# Antibody substitutions against toxin RelE from Embleya

Target sequence: MSYLVVYDAPAARQKAGLPQPAVAALNDLESALERDPWSVGGRMHSGLKTMREVAFGAFGFITFVIEDNRVRVSVMNVVWTG

Starting Fv, with heavy chain (HC) and light chain (LC) each numbered sequentially: VH: EVKLLESGGGLVQPGGSQKLSCAASGFTFSDYMMSWVRQAPGKGLEWIGEINASGSNINYTPSLKDKFIISRDNAKNTLYLQMSKVRSEDTALYYCARRDKGAMDYWGQGTTLTVSS VL: DIVMTQAAFSNPVTLGTSASISCRSSKSLVDSKGFINLYWYLQKPGQSPQLLIYQLSNRFSGVPDRFSSSGSGTDFTLRISRVEAEDVGVYYCAQNEDIPLTFGGGTKLEIK

The predicted pose of the binder on its target:
């Protein structure tokens, strides 16, 4: 799959704190991002079209940036409210 | 086992149009971003542009943006490069390449476009 | 556009000795995540380009460990220890920090 999914330092810490159901749901989302992040979620309200958000699992969402030149997805925030 | 095969090159008159194809096999084509790169005779490599897996987002070298159109047909495992208003400086060997994690990891053998002067 | 600069020829090398190929970028290739967006490709005579190194120093699958790459944000070196006859060709550095993606002019490695 073409895209590398990376987490910036704050998002990596948020990911590390997730409970197991959230981890499983995030892994499925990561696979979709690796294939084609343009088919995942939607544009953030006031951001560039490369700045996206998507829900995962029952209580989660992430924000991410698509970097086509680098063939990379940079995850900015991981939030789990459950 | 990843294979990319370009075709559709040949001789074209200045101002003309041409459509190049890149047939893909040995991988799930619809999962990959693809690029076109060209190489003029005796010269280096020039990136033309890229297209995401679904075909919904395309980036170009700015000077080529209105001359070249990249498209794909995932049902046919084929990448395309439509060229218009060709000039002698468009004479080159045209490669397609698969994108993986920022790199162009597999390249085809190329197809030659020659623009007569 | 980011300009990638290479000399057209390396000094010819003796089989079994080391070679170095230099590349410079007109802009830092270090991105906001700390990755260094520098790539090396080899084009052997009569062949299409092949990937050697991605993101400064990572060898692509099947590339021998006698190939290594290092550098700063703008100055990069590909090093080939114990050069073999199969290493002959043109080496291109490339960047994907900005669009358009750009390549250096290529450096031809020659054997004495």
């Amino acid at each position: 799959m073409s895209y590398l999914v990376v987490y910036d330092a704050p998002a990596a810490r948020q990911k590390a704190g997730l409970p197991q159901p959230a981890v499983a749901a995030l892994n499925d989302l990561e696979s979709a991002l690796e294939r084609d992040p343009w088919s995942v979620g939607g544009r953030m309200h006031s951001g560039l079209k490369t700045m996206r958000e998507v829900a995962f699992g029952a209580f989660g969402f992430i924000t991410f940036v698509i970097e086509d030149n680098r063939v990379r997805v940079s995850v900015m925030n991981v939030v789990w409210t459950g | 086992e990843v294979k990319l095969l370009e075709s559709g090159g040949g001789l074209v008159q200045p101002g003309g149009s041409q459509k190049l194809s890149c047939a893909a096999s040995g991988f799930t084509f619809s999962d990959y971003m693809m690029s076109w790169v060209r190489q003029a005779p005796g010269k280096g490599l020039e990136w033309i542009g890229e297209i995401n897996a679904s075909g919904s987002n395309i980036n170009y070298t700015p000077s080529l943006k209105d001359k070249f159109i990249i498209s794909r047909d995932n049902a046919k495992n084929t990448l395309y490069l439509q060229m218009s208003k060709v000039r002698s400086e468009d004479t080159a060997l045209y490669y397609c390449a698969r994108r993986d994690k920022g790199a162009m990891d597999y390249w085809g053998q190329g197809t030659t476009l020659t623009v007569s002067s | 556009d980011i300009v990638m600069t290479q000399a057209a020829f390396s000094n010819p090398v003796t089989l079994g000795t080391s070679a170095s190929i230099s590349c410079r970028s007109s802009k830092s290739l270090v991105d906001s995540k700390g990755f260094i967006n520098l790539y090396w490709y080899l084009q052997k005579p009569g062949q299409s380009p092949q990937l050697l190194i991605y993101q400064l120093s990572n060898r692509f699958s099947g590339v021998p460990d006698r190939f290594s790459s290092s550098g700063s944000g703008t100055d990069f070196t590909l090093r080939i220890s114990r050069v073999e006859a199969e290493d002959v060709g043109v080496y291109y550095c490339a960047q994907n920090e900005d669009i358009p993606l750009t390549f250096g002019g290529g450096t031809k490695l020659e054997i004495k």

All structures and changes in binding described here were computed, not measured.

## The CDR-L3 and CDR-H1 loops

The first candidate, LC Asp98→Met, tied with the starting design on predicted affinity. Both side chains only grazed target Asn69, suggesting that this CDR-L3 position contributed little. The starting design remained the reference, the best design so far.

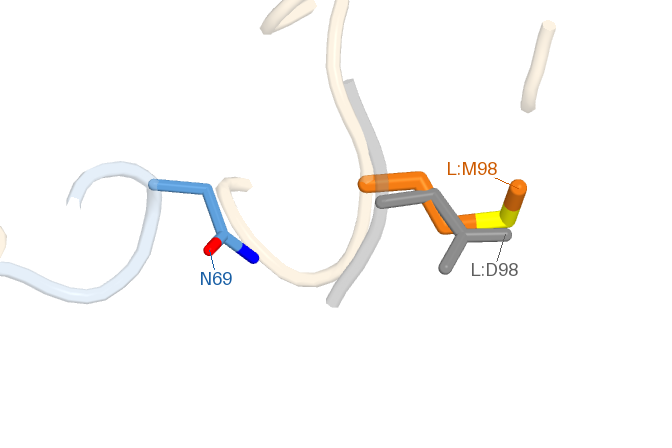
LC Asp98→Met beside target Asn69, with the old side chain in gray, the new one in orange and the target in blue. Here and below, any dashes link polar atoms that lie close in one sampled model; a bond that most other predictions lack is treated as absent in the text.

Once HC Asp31→Asn was made, the Fv was expected to grip about as tightly as the reference. Asn31 in CDR-H1 still lay against target Arg35 and added a backbone hydrogen bond with target Ser2. Losses elsewhere, of HC Met33 against target Tyr3 and HC Asn59 bonding to target Asp68, may have offset that gain. The substitution was not kept.

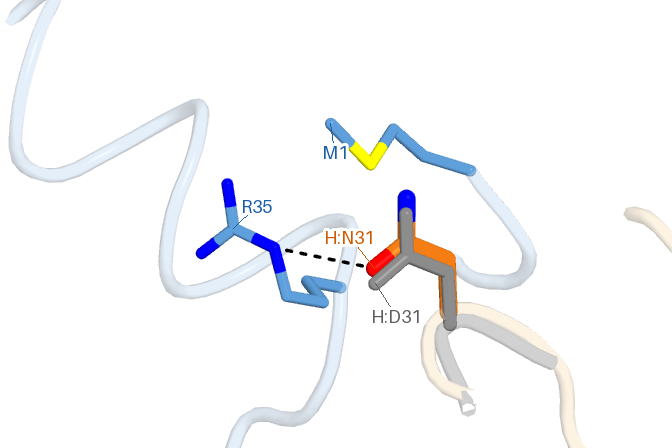
HC Asp31→Asn with target Met1 and Arg35.

## Around target Asp68, Asn69 and Arg70

Swapped into the reference, HC Asn57→Asp impaired predicted binding. In CDR-H2, Asn57 had rested on target Trp38 and hydrogen-bonded to target Asp68. The candidate could not be placed reliably, but a plausible explanation was that a hydrogen-bond donor had become a negative charge facing another.

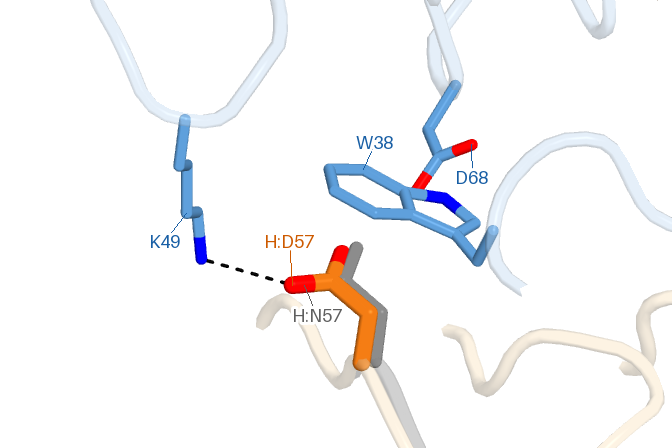
HC Asn57→Asp with target Trp38, Lys49 and Asp68.

With HC Asp100→Thr/LC Asp31→Asn/LC Leu101→Ile, the modelled complex seemed far more loosely bound, and its arrangement was uncertain. HC Asp100 and LC Leu101 had been marginal contacts, whereas LC Asp31 in CDR-L1 had formed salt bridges with target Arg70 and Arg72. Removing that charge was a likely cost, though it was not tested alone.

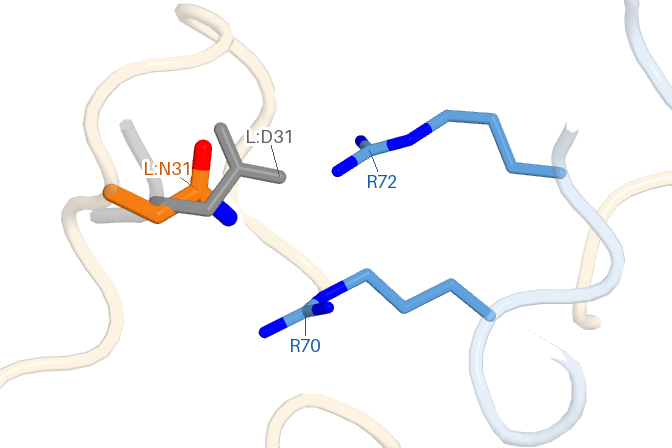
LC Asp31→Asn with target Arg70 and Arg72.

Per the model, binding after LC Ile99→Tyr moved upward. Ile99 had leaned on target Asn69; tyrosine extended the packing to target Asp68 and hydrogen-bonded to the Asn69 backbone. A broad ring with a polar tip probably suited this polar surface better than a purely aliphatic side chain. Elsewhere, HC Met33 lost its packing against target Tyr3 and Val71, and an unfavorable approach between HC Glu50 and target Asp68 disappeared. This candidate became the reference.

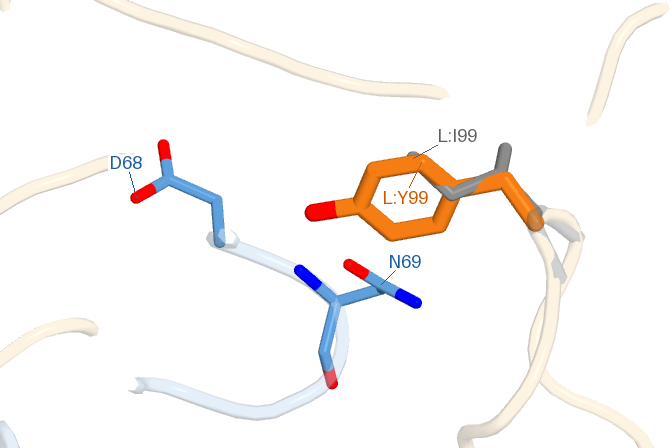
LC Ile99→Tyr with target Asp68 and Asn69.

## Around target Asp36

Against the new reference, HC Ser54→Leu/HC Asn57→His/HC Arg99→Gly lost heavily on predicted affinity. Ser54 had hydrogen-bonded to target Asp36 through both backbone and side chain, and Asn57 to target Asp68. Arg99 in CDR-H3 had contacted target Ser2, Asn69 and Val71. Leucine lacks serine's hydroxyl and glycine has no side chain, but with no dependable structure the damage could not be apportioned.

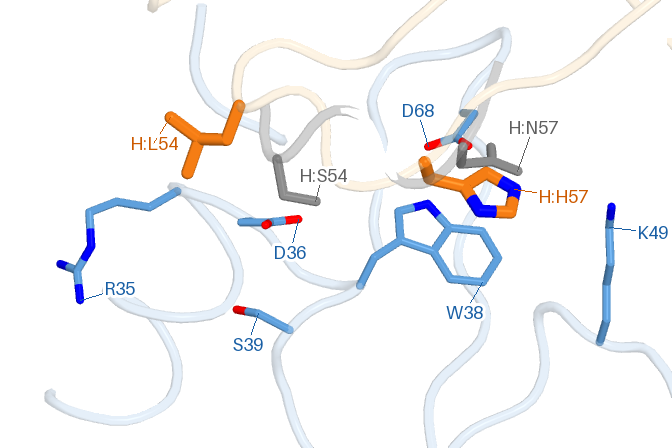
HC Asn57→His and HC Ser54→Leu with target residues including Asp36, Trp38 and Asp68.

Once HC Ala53→His/LC Glu97→Asn/LC Tyr99→His was introduced, the Fv was expected to hold the target far more loosely. No trustworthy placement emerged. Histidine may have crowded the spot where Ala53 met target Asp36, asparagine could not reproduce the Glu97 salt bridge to target Arg70, and Tyr99 gave way to a smaller ring. Any of these might have mattered.

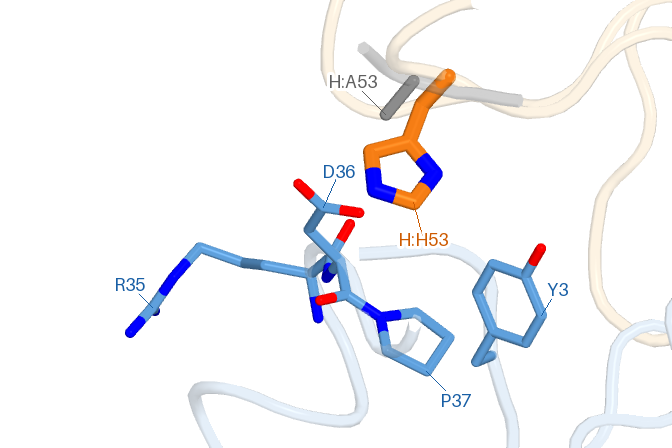
HC Ala53→His with target Tyr3, Arg35, Asp36 and Pro37.

## CDR-L1 and the target's strands

Placed in the reference, LC Asp31→Glu weakened computed binding. Glutamate kept the charge yet made no lasting contact, forfeiting the salt bridges to target Arg70 and Arg72. LC Lys33 also left Arg72, and HC Asp31 lost a salt bridge it made to target Arg35 in the reference. Side-chain length apparently mattered here as well as charge.

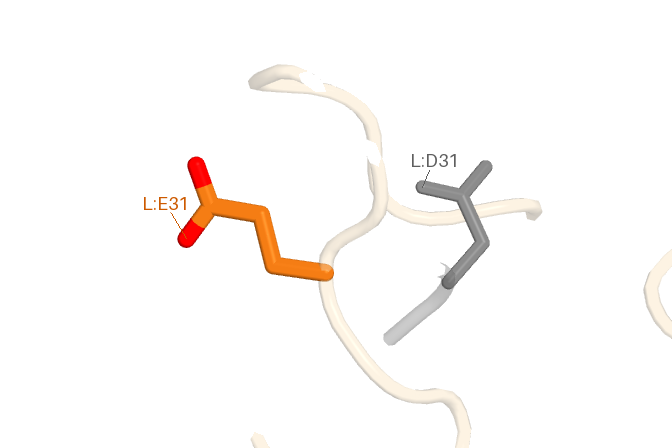
LC Asp31→Glu, with the old binder laid onto the new pose and no target residue near enough to draw.

With LC Asp31→Trp/LC Asn37→Ile/LC Gln55→Ile, the predicted complex looked much less tightly bound. Asp31 had paired with the target arginines, Asn37 had lain against target Arg70, and Gln55 had only brushed target Leu4. The new binding mode was unresolved, but hydrophobic replacements were probably a poor match for this charged patch.

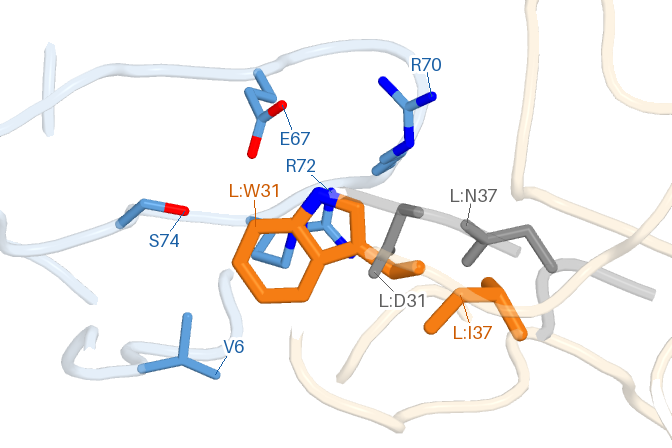
LC Asp31→Trp and LC Asn37→Ile with target residues including Val6, Arg70 and Arg72.

## The target's N-terminus and its surroundings

In the model, HC Tyr32→His/HC Asn57→Tyr/LC Phe35→Trp moved binding downward. His32 preserved the hydrogen bond to the target Met1 backbone and traded packing on target Ser2 for a hydrogen bond. Trp35 spread from target Val6 onto Leu4 and Arg72. Tyr57 stayed on target Trp38 but lost the bond to Asp68, a possible cause of the decline. Broader contact did not ensure a better candidate.

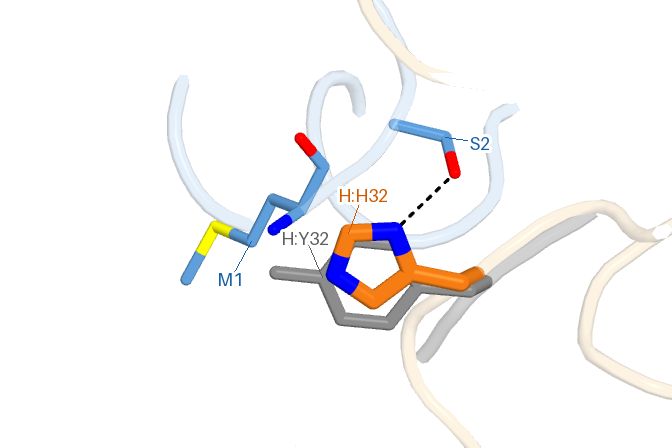
HC Tyr32→His with target Met1 and Ser2.

Compared with the reference, HC Asp100→Glu/HC Gly102→Leu/LC Tyr99→Asn lost by a wide margin on predicted affinity and yielded no reliable structure. Asp100 had scarcely reached target Met1 and Ser2, but Gly102 had bonded backbone to backbone with target Arg70, a close approach that leucine might obstruct. Asparagine also removed the LC Tyr99 ring from target Asp68 and Asn69.

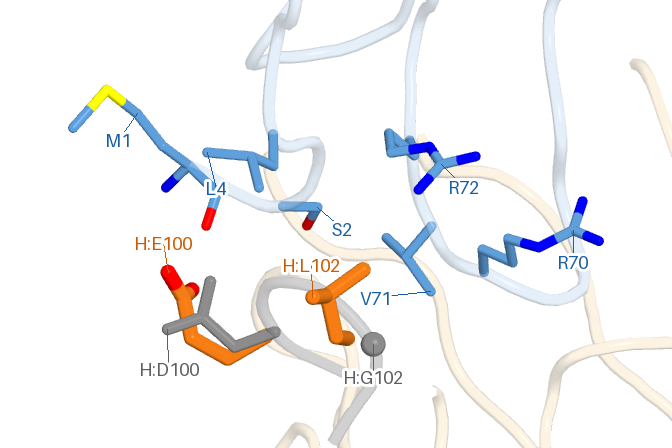
HC Gly102→Leu and HC Asp100→Glu with target residues including Met1, Ser2 and Arg70.

Once HC Asp31→Ser/HC Gly55→Ser/LC Ile36→Thr was made, the Fv was expected to grip more tightly than the reference. Ser31 gave up packing on target Met1 and the salt bridge to target Arg35, still lay against Arg35, and gained a backbone hydrogen bond with target Ser2. The other positions made no persistent contact before or after. Because Asn31 had formed the same bond without benefit, the contacts did not fully explain the gain. All three substitutions entered the reference.

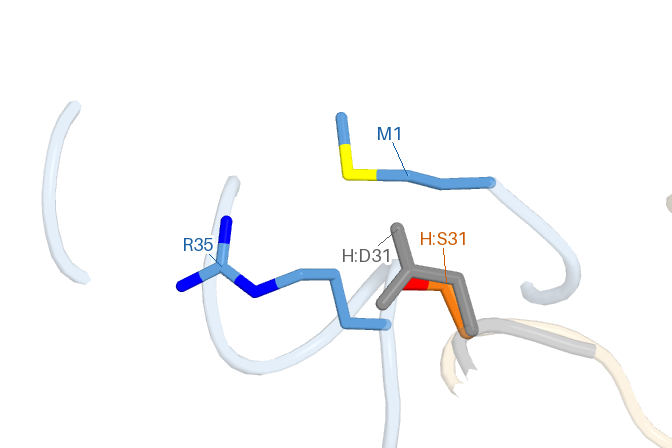
HC Asp31→Ser with target Met1 and Arg35.

Swapped into this reference, HC Ser31→Tyr/HC Asn57→Leu/LC Asp98→Arg severely impaired predicted binding. Tyr31 covered target Met1 and Arg35 but lost the backbone bond with Ser2. Leu57 touched target Trp38 and Asp68 without hydrogen bonding, while Arg98 remained peripheral. HC Asn52 also lost hold of target Asp36 and Trp38. Exchanging hydrogen bonds for bulk seemed a poor trade, even with LC Asp31 newly nestled against target Arg70.

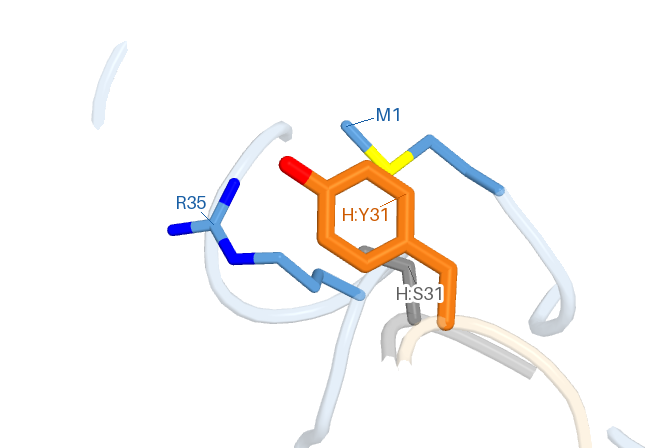
HC Ser31→Tyr with target Met1 and Arg35.

With HC Tyr32→Leu alone, the modelled complex appeared far more loosely bound. Leucine still touched target Ser2 but neither packed against target Met1 nor bonded to its backbone. Hydrogen bonds from HC Ser31 and Met33 to target Ser2, and from HC Asn52 to target Asp36, vanished too, although HC Ser56 gained one to target Lys49. The tyrosine probably helped seat the whole loop against the target's N-terminus.

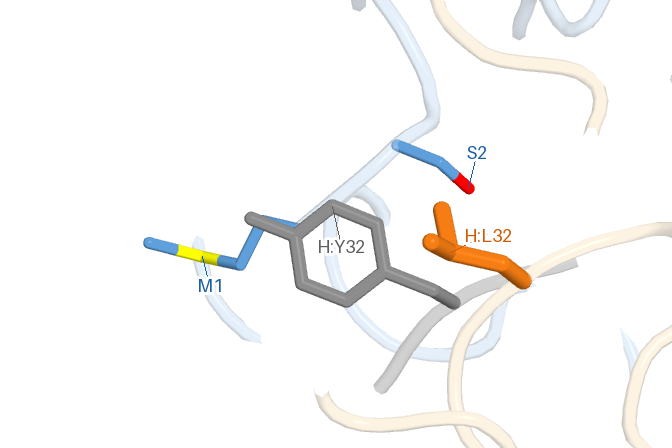
HC Tyr32→Leu with target Met1 and Ser2.

## Between target Tyr3, Asp36 and Asp68

By the model's account, binding fell steeply after HC Met33→Ile/HC Ala53→Asn/HC Asn57→Arg. Met33 had touched target Asp68 and bonded through its backbone to Ser2; Ile33 instead lay against target Tyr3 and Val71. Asn53 added a bond to the target Arg35 backbone, but Arg57 kept only the target Trp38 contact, with no salt bridge to Asp68. Bonds from HC Ser31 to target Ser2, and from HC Asn52 and the Ser54 backbone to target Asp36, also broke, suggesting that both loops had been disturbed.

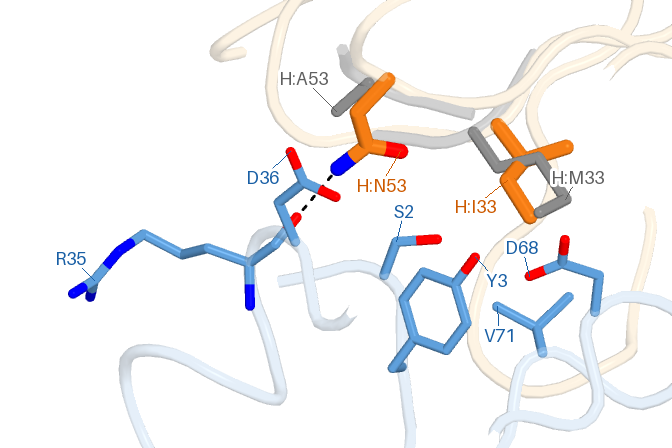
HC Met33→Ile and HC Ala53→Asn with target residues including Tyr3, Arg35, Asp36 and Val71.

Against the reference, HC Ser54→Thr/HC Ser56→Thr/LC Asp31→Ser lost substantially on predicted affinity, with no credible placement. Threonine retained a hydroxyl but added bulk where Ser54 had bonded to target Asp36 and Ser56 had skimmed target Trp38. LC Ser31 lacked the charge to pair with target Arg70 and Arg72, so the threonines could not be judged separately.

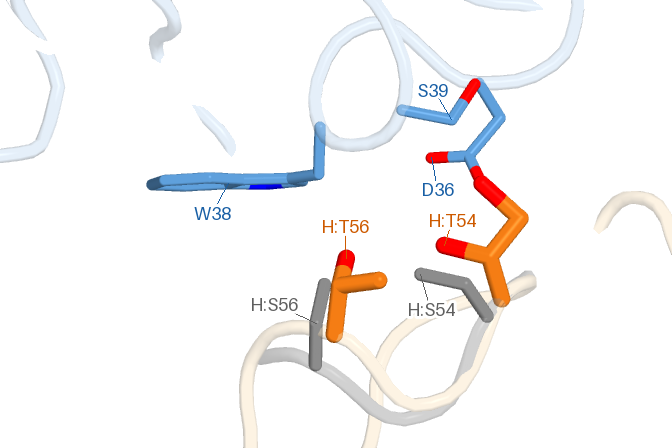
HC Ser54→Thr and HC Ser56→Thr with target Asp36, Trp38 and Ser39.

Once HC Met33→Arg was made, the Fv was expected to hold the target more tightly than the reference did. Arginine kept the backbone bond to target Ser2 and the packing on target Asp68, while adding a salt bridge to Asp68 and a hydrogen bond to target Tyr3. Its long, positively tipped side chain apparently satisfied polar groups that methionine could not, outweighing the loss of LC Phe35 against target Val6. The substitution was kept.

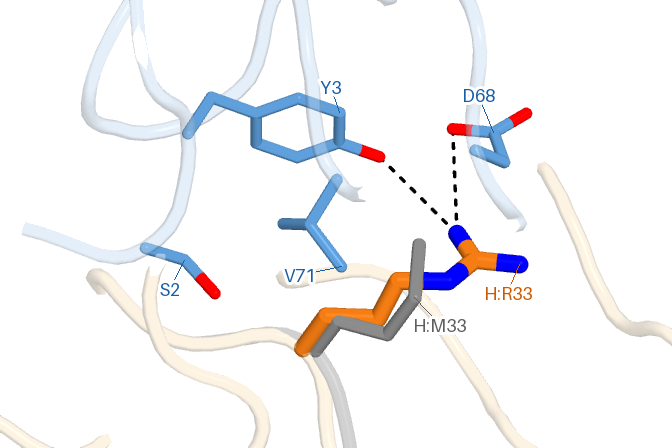
HC Met33→Arg with target Ser2, Tyr3, Asp68 and Val71.

## The interface as a whole

The best design carried HC Asp31→Ser/HC Met33→Arg/HC Gly55→Ser/LC Ile36→Thr/LC Ile99→Tyr. It was predicted to bind far better than the starting design, through a confidently modelled interface.

Final sequence: VH: EVKLLESGGGLVQPGGSQKLSCAASGFTFSSYRMSWVRQAPGKGLEWIGEINASSSNINYTPSLKDKFIISRDNAKNTLYLQMSKVRSEDTALYYCARRDKGAMDYWGQGTTLTVSS VL: DIVMTQAAFSNPVTLGTSASISCRSSKSLVDSKGFTNLYWYLQKPGQSPQLLIYQLSNRFSGVPDRFSSSGSGTDFTLRISRVEAEDVGVYYCAQNEDYPLTFGGGTKLEIK

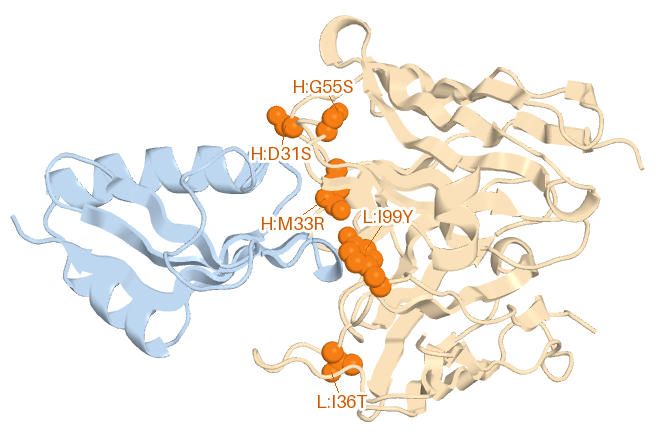
The final complex, with the target in pale blue, the binder in pale orange and side chains that differ from the start as orange spheres.

The predictions favored a largely polar interface with precisely placed charges. Single substitutions supported arginine at HC 33 for target Asp68 and Tyr3, aspartate at LC 31 for target Arg70 and Arg72, and tyrosine both at HC 32 for target Met1 and at LC 99 for target Asp68 and Asn69. They also supported neutral asparagine at HC 57, and every candidate that replaced it fared worse.

Less direct evidence favored small residues at HC 31, 53 and 102, hydrogen-bonding Asn52 and Ser54 on the HC for target Asp36, HC Arg99 reaching target Asn69 and Val71, and LC Glu97 opposite target Arg70. The predictions argued against adding negative charge near target Asp68, lengthening or neutralizing LC Asp31, and trading the hydrogen bonds to target Met1, Ser2, Asp36 and Asp68 for hydrophobic bulk.